# Side chains at the interface of a minibinder and a TIGR01741 family protein

The target is a bacterial TIGR01741 family protein.

Target sequence: MEKQINEKMTEIVYKVNDMIPVEWDDLYINFEVDRTLSGGINFFFKYDGEYHYFFYIPRDFGVSKSEFFDEHDKLFGKAQELKKVFIDNELSDWSAGVIHLDENNNLSVDFDYAPWLESDFGPSARTSFFQYKYLGKQPANEKELEQFKAMEAFQREHNSN

Starting binder sequence: MTPLEQLQAILRSSEDDGISRTAFAVLISLGTKAGRRNARRELQAFRERAEAAGMTDENRNHIRVAKELLDELDS

The two are predicted to dock like this:
């Protein structure tokens, strides 16, 4: 069971690394998967002093957009396999998680139990919130700051219990 | 080709990052039953982006796809 979890985590990290066409110094993977195996997966990598959002890899590094998003579909499939291990073994019911792998190969995993996929906070808002919380992105305006504060409260509420 | 399949194709083929990014957000939202409220909001953003990009044949198609998906959400 722990071995299966570690194997699925490793498959996710290896797939993400294969999709990044440059050497990176820091990596965050944010997966979101509910009990119906619906959700999404994002990743952010540090290259040349800056964090890059995975979505712009085709534009920024000249890889095929169609092939890249086909590989992204396969990556999400691996996140679904991870969630299925937890469902099949009656383990905890997280809705999201963060894998962090730093330049010294230190790996950490944090699970998030807030029901993001059922919330009024959509995918665009959740991606911006991740950059704010984990990557130090400043809010663009007061409205965005207010939204991030509401999202912090939402997250605390569901993870403190 | 269904409107959902057309949105997948737009994500993969559009040269406008705003169009692609909002298409991606819509696709994620439509992947869950709980996401229908967020899907409407993201679809409206997708449509607005397509309208702002100019009235080319490609952008008219994006607007049509958005309208069809919004209609499906209302049915």
């Amino acid at each position: 069971m722990e071995k299966q979890i570690n194997e699925k985590m490793t498959e996710i990290v290896y797939k993400v690394n294969d999709m990044i066409p440059v050497e990176w110094d820091d990596l965050y993977i944010n997966f979101e998967v509910d009990r119906t195996l619906s959700g999404g997966i994002n990743f952010f990598f540090k290259y040349d002093g800056e964090y890059h959002y995975f979505f712009y890899i085709p534009r920024d590094f000249g890889v095929s957009k169609s092939e890249f998003f086909d590989e992204h579909d396969k990556l999400f499939g691996k996140a679904q396999e991870l969630k299925k291990v937890f469902i099949d073994n009656e383990l905890s019911d997280w809705s999201a998680g963060v894998i962090h792998l730093d330049e010294n190969n230190n790996l950490s995993v944090d699970f998030d139990y807030a029901p993001w996929l059922e919330s009024d906070f959509g995918p665009s808002a959740r991606t911006s919130f991740f950059q704010y919380k984990y990557l130090g992105k400043q809010p663009a305006n007061e409205k965005e700051l207010e939204q991030f504060k509401a999202m912090e409260a939402f997250q605390r509420e569901h993870n403190s219990n | 080709m269904t409107p959902l399949e057309q949105l997948q194709a737009i994500l993969r083929s559009s040269e406008d990052d705003g169009i692609s990014r909002t298409a991606f957000a819509v696709l994620i939202s439509l992947g869950t039953k709980a996401g229908r409220r967020n899907a409407r909001r993201e679809l409206q953003a997708f449509r607005e982006r397509a309208e702002a990009a100019g009235m080319t044949d490609e952008n008219r198609n994006h607007i049509r796809v958005a309208k069809e998906l919004l209609d499906e959400l209302d049915s």

All structures and binding effects described here come from computation, not from measurement.

## The flanking helices, 1 and 3

Q: Is predicted binding impaired by changing Asn38 to Val in binder helix 3?

A: No, it is predicted to be preserved. Asn38 hydrogen-bonds to the backbone of target Ser119 and rests against Asp120 and Gly122. The nonpolar valine keeps only the Asp120 contact, and binder Ser29 loses its packing with target Pro123. These contacts appear dispensable, and the starting design remains the parent.

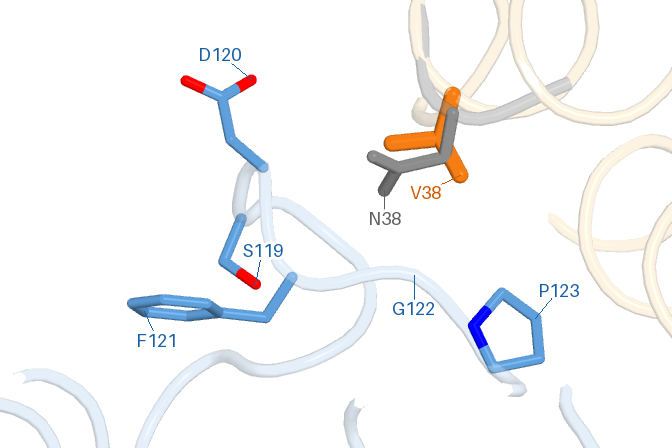
Asn38 to Val beside target Ser119 through Pro123, with the old side chain gray, the new one orange and target residues blue. Only one of the repeated predictions is pictured each time, with dashes for its possible hydrogen bonds; a bond that most other predictions lack is treated as absent in the text.

Q: What is the modelled effect on binding of Arg12 to Tyr in binder helix 1?

A: Unfavourable: predicted binding suffers. Arg12 forms salt bridges with target Asp70 and Asp73, lies against Ser66 and Phe69, and hydrogen-bonds to the Phe69 backbone. The variant cannot be placed reliably on the target, plausibly because tyrosine offers the aspartates no positive charge.

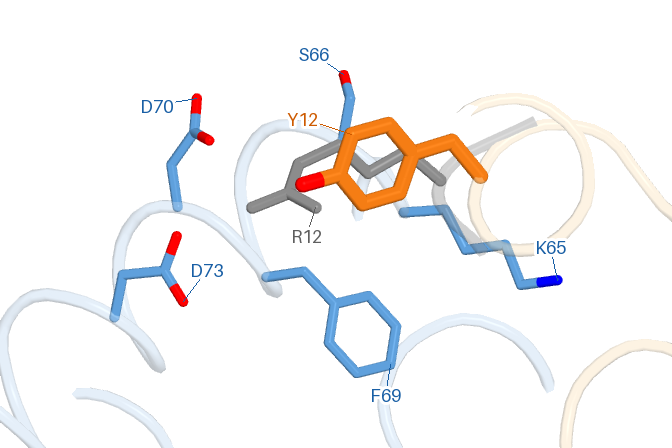
Arg12 to Tyr near target Ser66, Phe69, Asp70 and Asp73.

Q: Assume Gln6 to Glu is introduced in binder helix 1. Is binding predicted to drop?

A: No, it is predicted to stay level. Neither residue makes lasting contact with the target, which probably explains why the added charge matters little. The parent keeps Gln6.

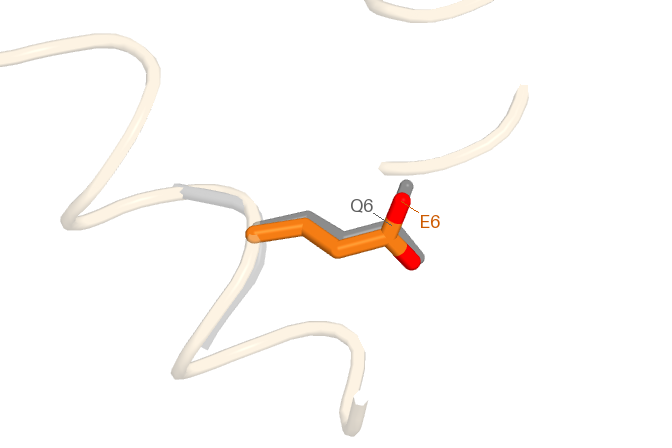
Gln6 to Glu, with no target residue close enough to draw.

Q: Does Leu11 to Glu in binder helix 1 impair predicted binding?

A: Yes, the prediction is for weaker binding. Leu11 nestles against target Phe55 and Phe69, whereas the variant has no dependable bound arrangement. Burying a carboxylate against these rings would likely cost it its water without supplying a charged partner.

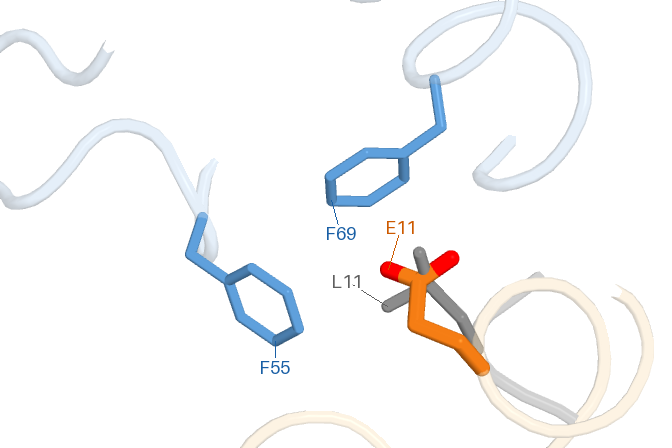
Leu11 to Glu beside target Phe55 and Phe69.

## Helix 2 and its neighbours

Q: How does modelled binding respond to Ser20 to Met and Arg21 to Glu in binder helix 2, with Arg41 to Lys in helix 3?

A: Unfavourably: predicted binding suffers. In the parent, Ser20 and Arg21 both lean on target Phe55 and hydrogen-bond to Lys65 and Tyr56, respectively. Binder Arg41 bonds to the backbone of target Asp120. The variant's placement is uncertain; lost hydrogen bonds may matter, but no single substitution can be blamed.

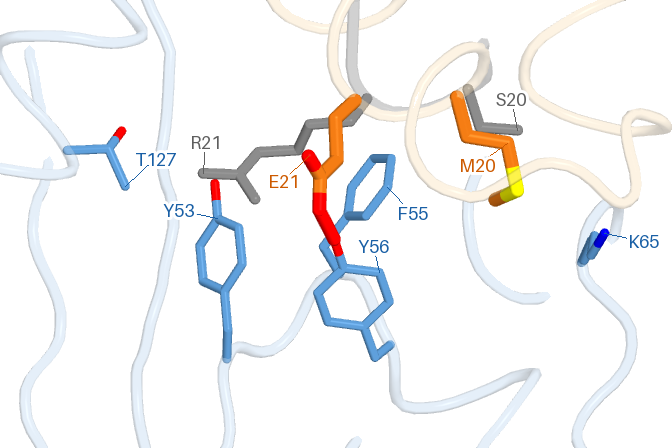
Arg21 to Glu and Ser20 to Met near target Tyr53, Phe55, Tyr56 and Lys65.

Q: Suppose binder Arg41 is changed to Gln on its own. Is binding predicted to fall?

A: No, it is predicted to hold steady. The shorter glutamine gives up the bond to the target's Asp120 backbone, while binder Glu42 gains one to the backbone of target Ser124. Either the old bond contributes little or the new one compensates. The parent is unchanged.

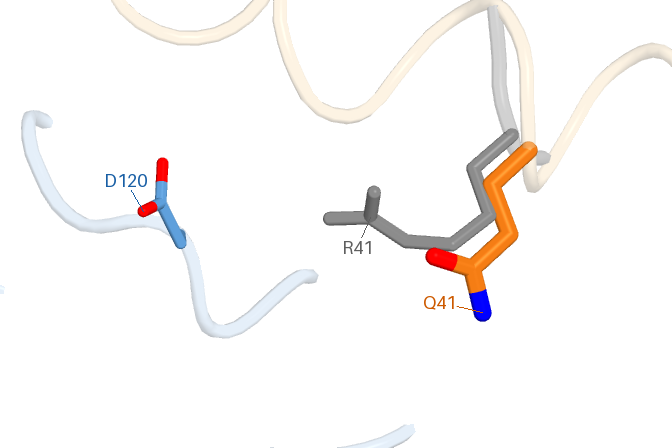
Arg41 to Gln near target Asp120.

Q: Is predicted binding impaired by combining Asp17 to Asn and Ala25 to Gly in binder helix 2 with Arg41 to Lys?

A: Yes, it is predicted to be impaired. Asp17 lies against target Tyr56 and forms a salt bridge with Arg59, while binder Ala25 only grazes target Pro123 and Ser124. No reliable complex emerges for the variant. Asparagine lacks the charge, glycine may loosen the helix, and lysine may miss the target's Asp120 backbone, but these effects cannot be separated.

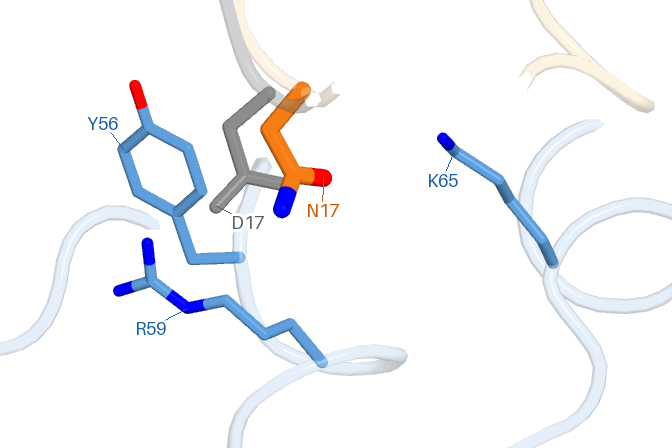
Asp17 to Asn near target Tyr56, Arg59 and Lys65.

Q: What is the computed effect of Ser14 to Leu in a binder loop, Ser20 to Leu in helix 2 and Gly35 to Ile in helix 3?

A: Strongly unfavourable: predicted binding suffers greatly. The parent holds target Lys65 through hydrogen bonds from Ser20 and the Ser14 backbone, and its Gly35 just brushes target Leu117. The variant's contacts are unresolved. Bulky side chains may crowd these small sites, though which matters most is unknown.

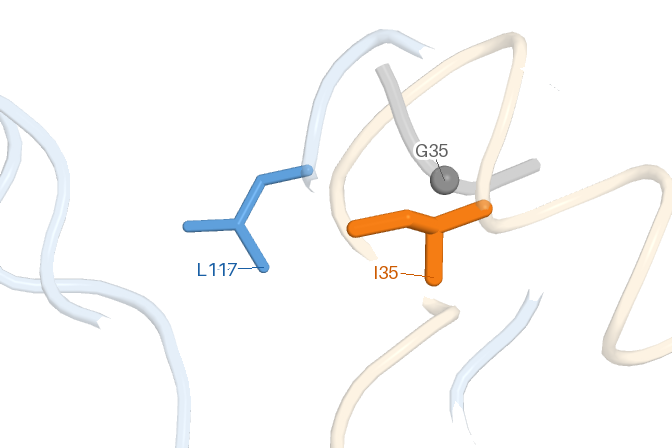
Gly35 to Ile beside target Leu117, with the variant laid onto the parent's pose.

## Charged side chains across the binding face

Q: Assume Glu42 to Leu is introduced in binder helix 3. Is binding predicted to drop?

A: Yes, it is predicted to drop. Glu42 hydrogen-bonds to target Ser124, which a leucine side chain cannot do. The variant finds no convincing position on the target, suggesting that this polar contact matters.

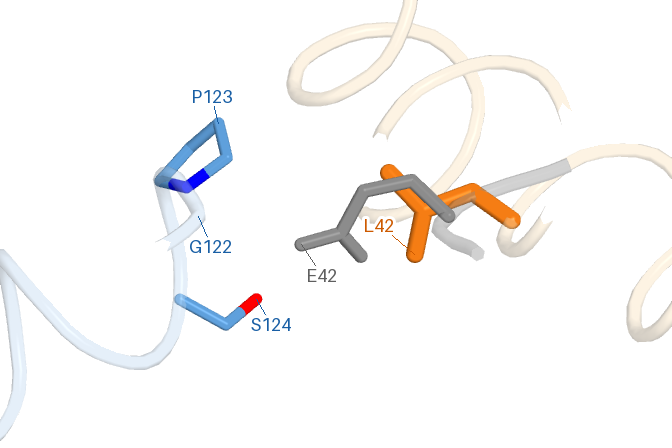
Glu42 to Leu near target Gly122, Pro123 and Ser124.

Q: Do the binder substitutions Arg12 to Glu, Asp17 to Leu and Arg21 to Met together impair predicted binding?

A: Yes, binding is expected to weaken. They remove the charges that pair with target Asp70, Asp73 and Arg59, along with the group that bonds to Tyr56, and the bound arrangement becomes uncertain. Binder Glu12 may also repel the aspartates, although its share is not isolated.

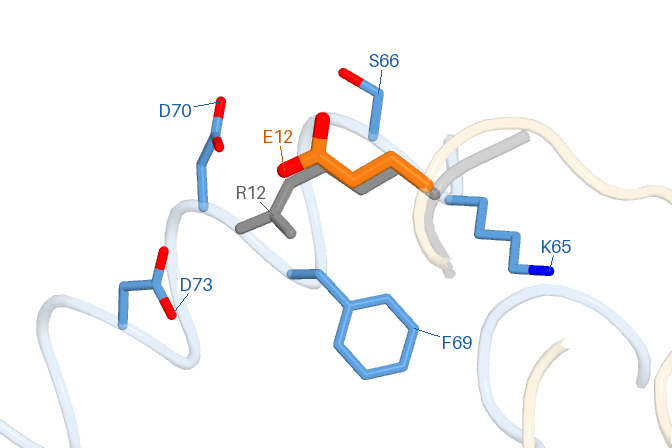
Arg12 to Glu near target Ser66, Phe69, Asp70 and Asp73.

Q: How does Asp17 to Glu, alone in binder helix 2, affect modelled binding?

A: The effect is neutral: predicted binding is essentially unaltered. Glutamate retains both the salt bridge with target Arg59 and the contact with Tyr56, so either acid seems to fit. Binder Ala25 gains packing against target Pro123 as binder Ser29 loses it. The parent keeps Asp17.

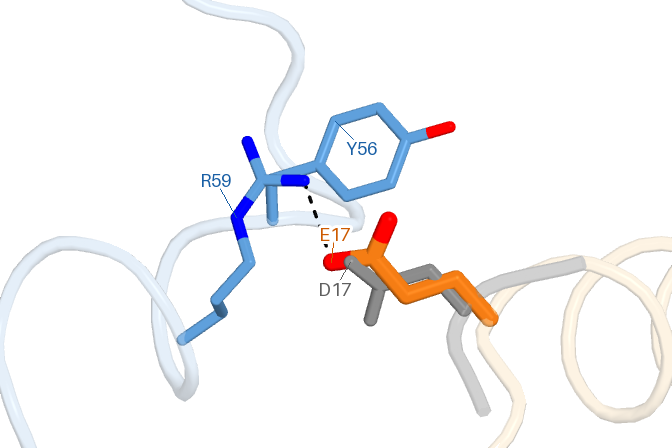
Asp17 to Glu beside target Tyr56 and Arg59.

## Helix 2 and the outlying helix 4

Q: Suppose Ile28 is changed to Leu in binder helix 2. Is binding predicted to drop?

A: No, it is predicted to rise. Both side chains sit against target Pro123, so the contacts alone do not explain the gain. Leucine branches farther from the backbone and may suit the helix or the proline ring better. This variant becomes the parent.

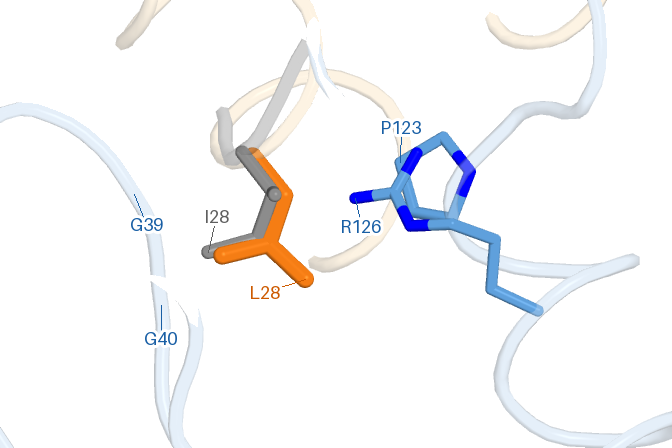
Ile28 to Leu near target Gly39, Gly40, Pro123 and Arg126.

Q: Is predicted binding impaired by Lys67 to Glu in binder helix 4?

A: Not at all; it is predicted to be greatly enhanced. Neither residue steadily touches the target, so the effect is presumably indirect. Elsewhere, the binder's Leu11 backbone gains a hydrogen bond to target Lys65, and binder Arg21 and Ala25 settle against target Tyr56 and Pro123, respectively. Binder Asp17 loses contact with target Tyr56, as do binder Gly31 and Thr32 with target Ser38. These mixed shifts do not clearly explain so large a gain. Glu67 joins Leu28 in the parent.

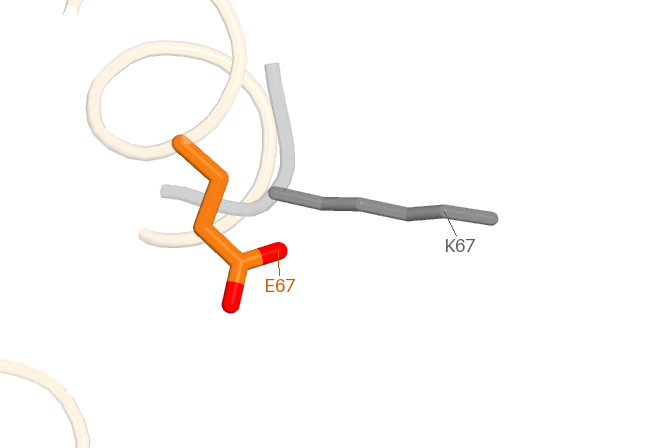
Lys67 to Glu, with the old binder laid onto the new pose and no target residue close enough to draw.

Q: What does Arg21 to Tyr in binder helix 2 do to modelled binding?

A: It is neutral: predicted binding is about the same. Tyrosine stays against target Phe55 but moves its hydrogen bond from Tyr56 to Ser124. Binder Asp17 regains target Tyr56, while binder Leu11 and Leu28 lose contacts with target Lys65 and Gly40, respectively. The exchanges seem to balance, and the parent keeps Arg21.

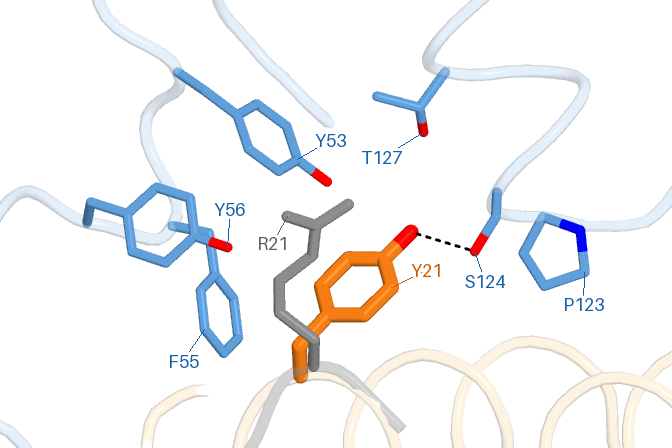
Arg21 to Tyr near target Tyr53, Phe55, Tyr56 and Ser124.

## Facing the target from Leu117 to Ser124

Q: Assume Glu42 to Phe is introduced in binder helix 3. Is binding predicted to fall?

A: Yes, it is predicted to fall sharply. In this parent, Glu42 touches target Pro123 and hydrogen-bonds to both the side chain and backbone of Ser124. Phenylalanine merely rests against that serine, apparently a poor exchange for the polar bonds.

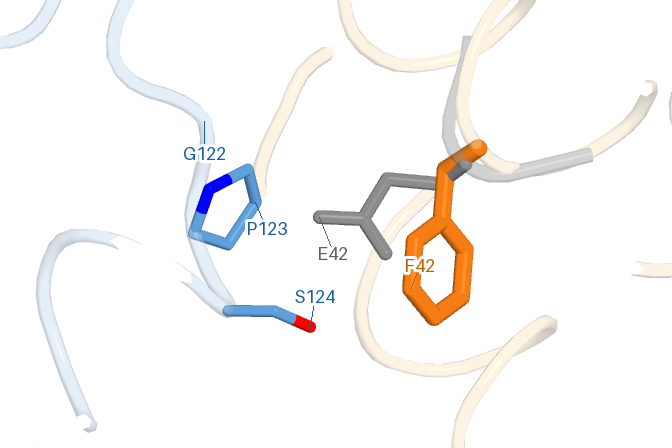
Glu42 to Phe near target Gly122, Pro123 and Ser124.

Q: Does Arg37 to Asn in binder helix 3 impair predicted binding?

A: No, it is expected to be preserved. The salt bridge to target Asp120 disappears with nothing in its place, and binder Arg41 also loses its bond to that residue's backbone. These links seem to add little, perhaps because water competes for them. The substitution is not carried forward.

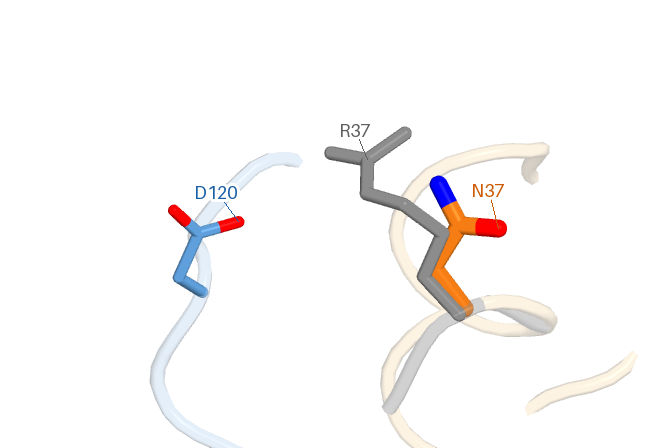
Arg37 to Asn near target Asp120.

Q: What is the computed effect on binding of changing binder Glu42 to Tyr?

A: Strongly unfavourable: predicted binding suffers badly. Tyrosine lies against target Ser124, but its hydroxyl restores none of glutamate's hydrogen bonds. Binder Ala25 and Leu28 also lose their packing with target Pro123 and Gly40, respectively. Alongside leucine and phenylalanine, this suggests that the site prefers a well-placed acceptor to bulk.

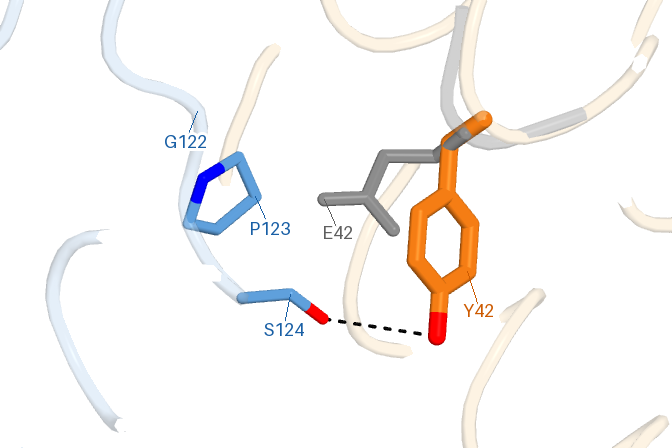
Glu42 to Tyr near target Gly122, Pro123 and Ser124.

Q: Suppose Asp17 to Met and Ser29 to Leu in binder helix 2 accompany Thr32 to Arg in the following loop. Is binding predicted to drop?

A: Yes, it is predicted to drop steeply. In the parent, Asp17 pairs with target Arg59, Ser29 scarcely reaches target Pro123, and Thr32 bonds to the backbone of target Leu117 while touching Glu118. The variant cannot be positioned with confidence. Lost polar contacts and crowding are both plausible causes, but neither is isolated.

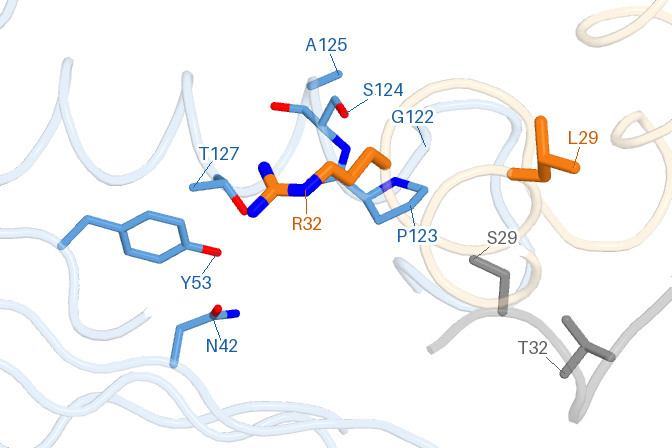
Thr32 to Arg and Ser29 to Leu near target Asn42, Tyr53, Pro123 and Ser124, with the variant laid onto the parent's pose.

Q: Is predicted binding impaired by Ala25 to Asn in binder helix 2, Phe46 to His in helix 3 and His62 to Phe in helix 4?

A: No, it is predicted to be enhanced. Asn25 keeps alanine's contact with target Pro123 and adds a hydrogen bond to Ser124. Binder positions 46 and 62 have no stable target contact before or after. Binder Leu11 loses its backbone bond to target Lys65, and binder Arg21 and Leu28 lose packing with target Tyr56 and Gly40, respectively. The new bond may help, but the credit belongs to the substitutions jointly, and all are kept.

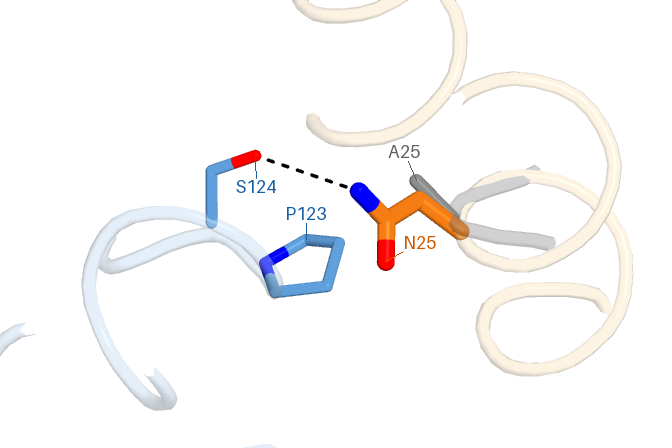
Ala25 to Asn beside target Pro123 and Ser124.

## The whole interface

The best design carries Ala25 to Asn, Ile28 to Leu, Phe46 to His, His62 to Phe and Lys67 to Glu, and is predicted to bind far better than the starting design.

Final binder sequence: MTPLEQLQAILRSSEDDGISRTAFNVLLSLGTKAGRRNARRELQAHRERAEAAGMTDENRNFIRVAEELLDELDS

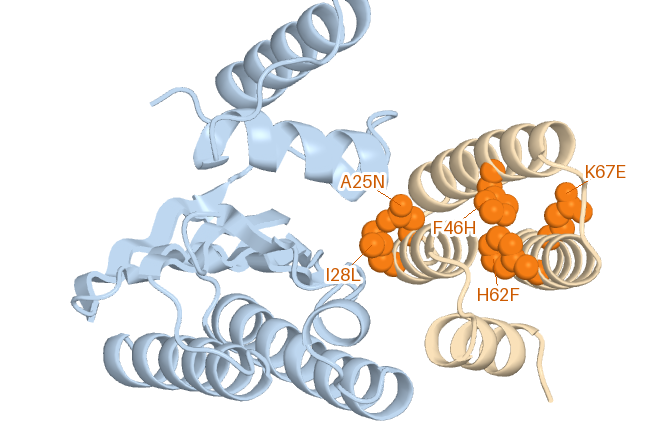
The final complex, with the target pale blue, the binder pale orange and side chains that differ from the start as orange spheres.

Around target Phe55 and Phe69, the predictions favour nonpolar packing bordered by complementary charges. Single substitutions support a hydrophobic residue at binder position 11 and arginine at 12, facing target Asp70 and Asp73. Binder Phe24 also meets target Phe55, though it is untested. Either acid serves at binder position 17 opposite target Arg59, and either arginine or tyrosine at binder position 21.

Around target Pro123 and Ser124, the predictions favour leucine over isoleucine at binder position 28 and a hydrogen-bonding glutamate at 42. Asparagine at 25 is supported only together with His46 and Phe62. Binder positions 37, 38 and 41 each tolerate losing a polar contact, while Glu67 is strongly favoured over lysine despite making no steady target contact.

The predictions argue against an acid at binder position 11, loss of the positive charge at 12, and hydrophobic or aromatic residues at 42. Removing the acid at 17, or enlarging the small residues at 14, 20, 29, 32 and 35, also looks risky, though that evidence comes only from combined substitutions.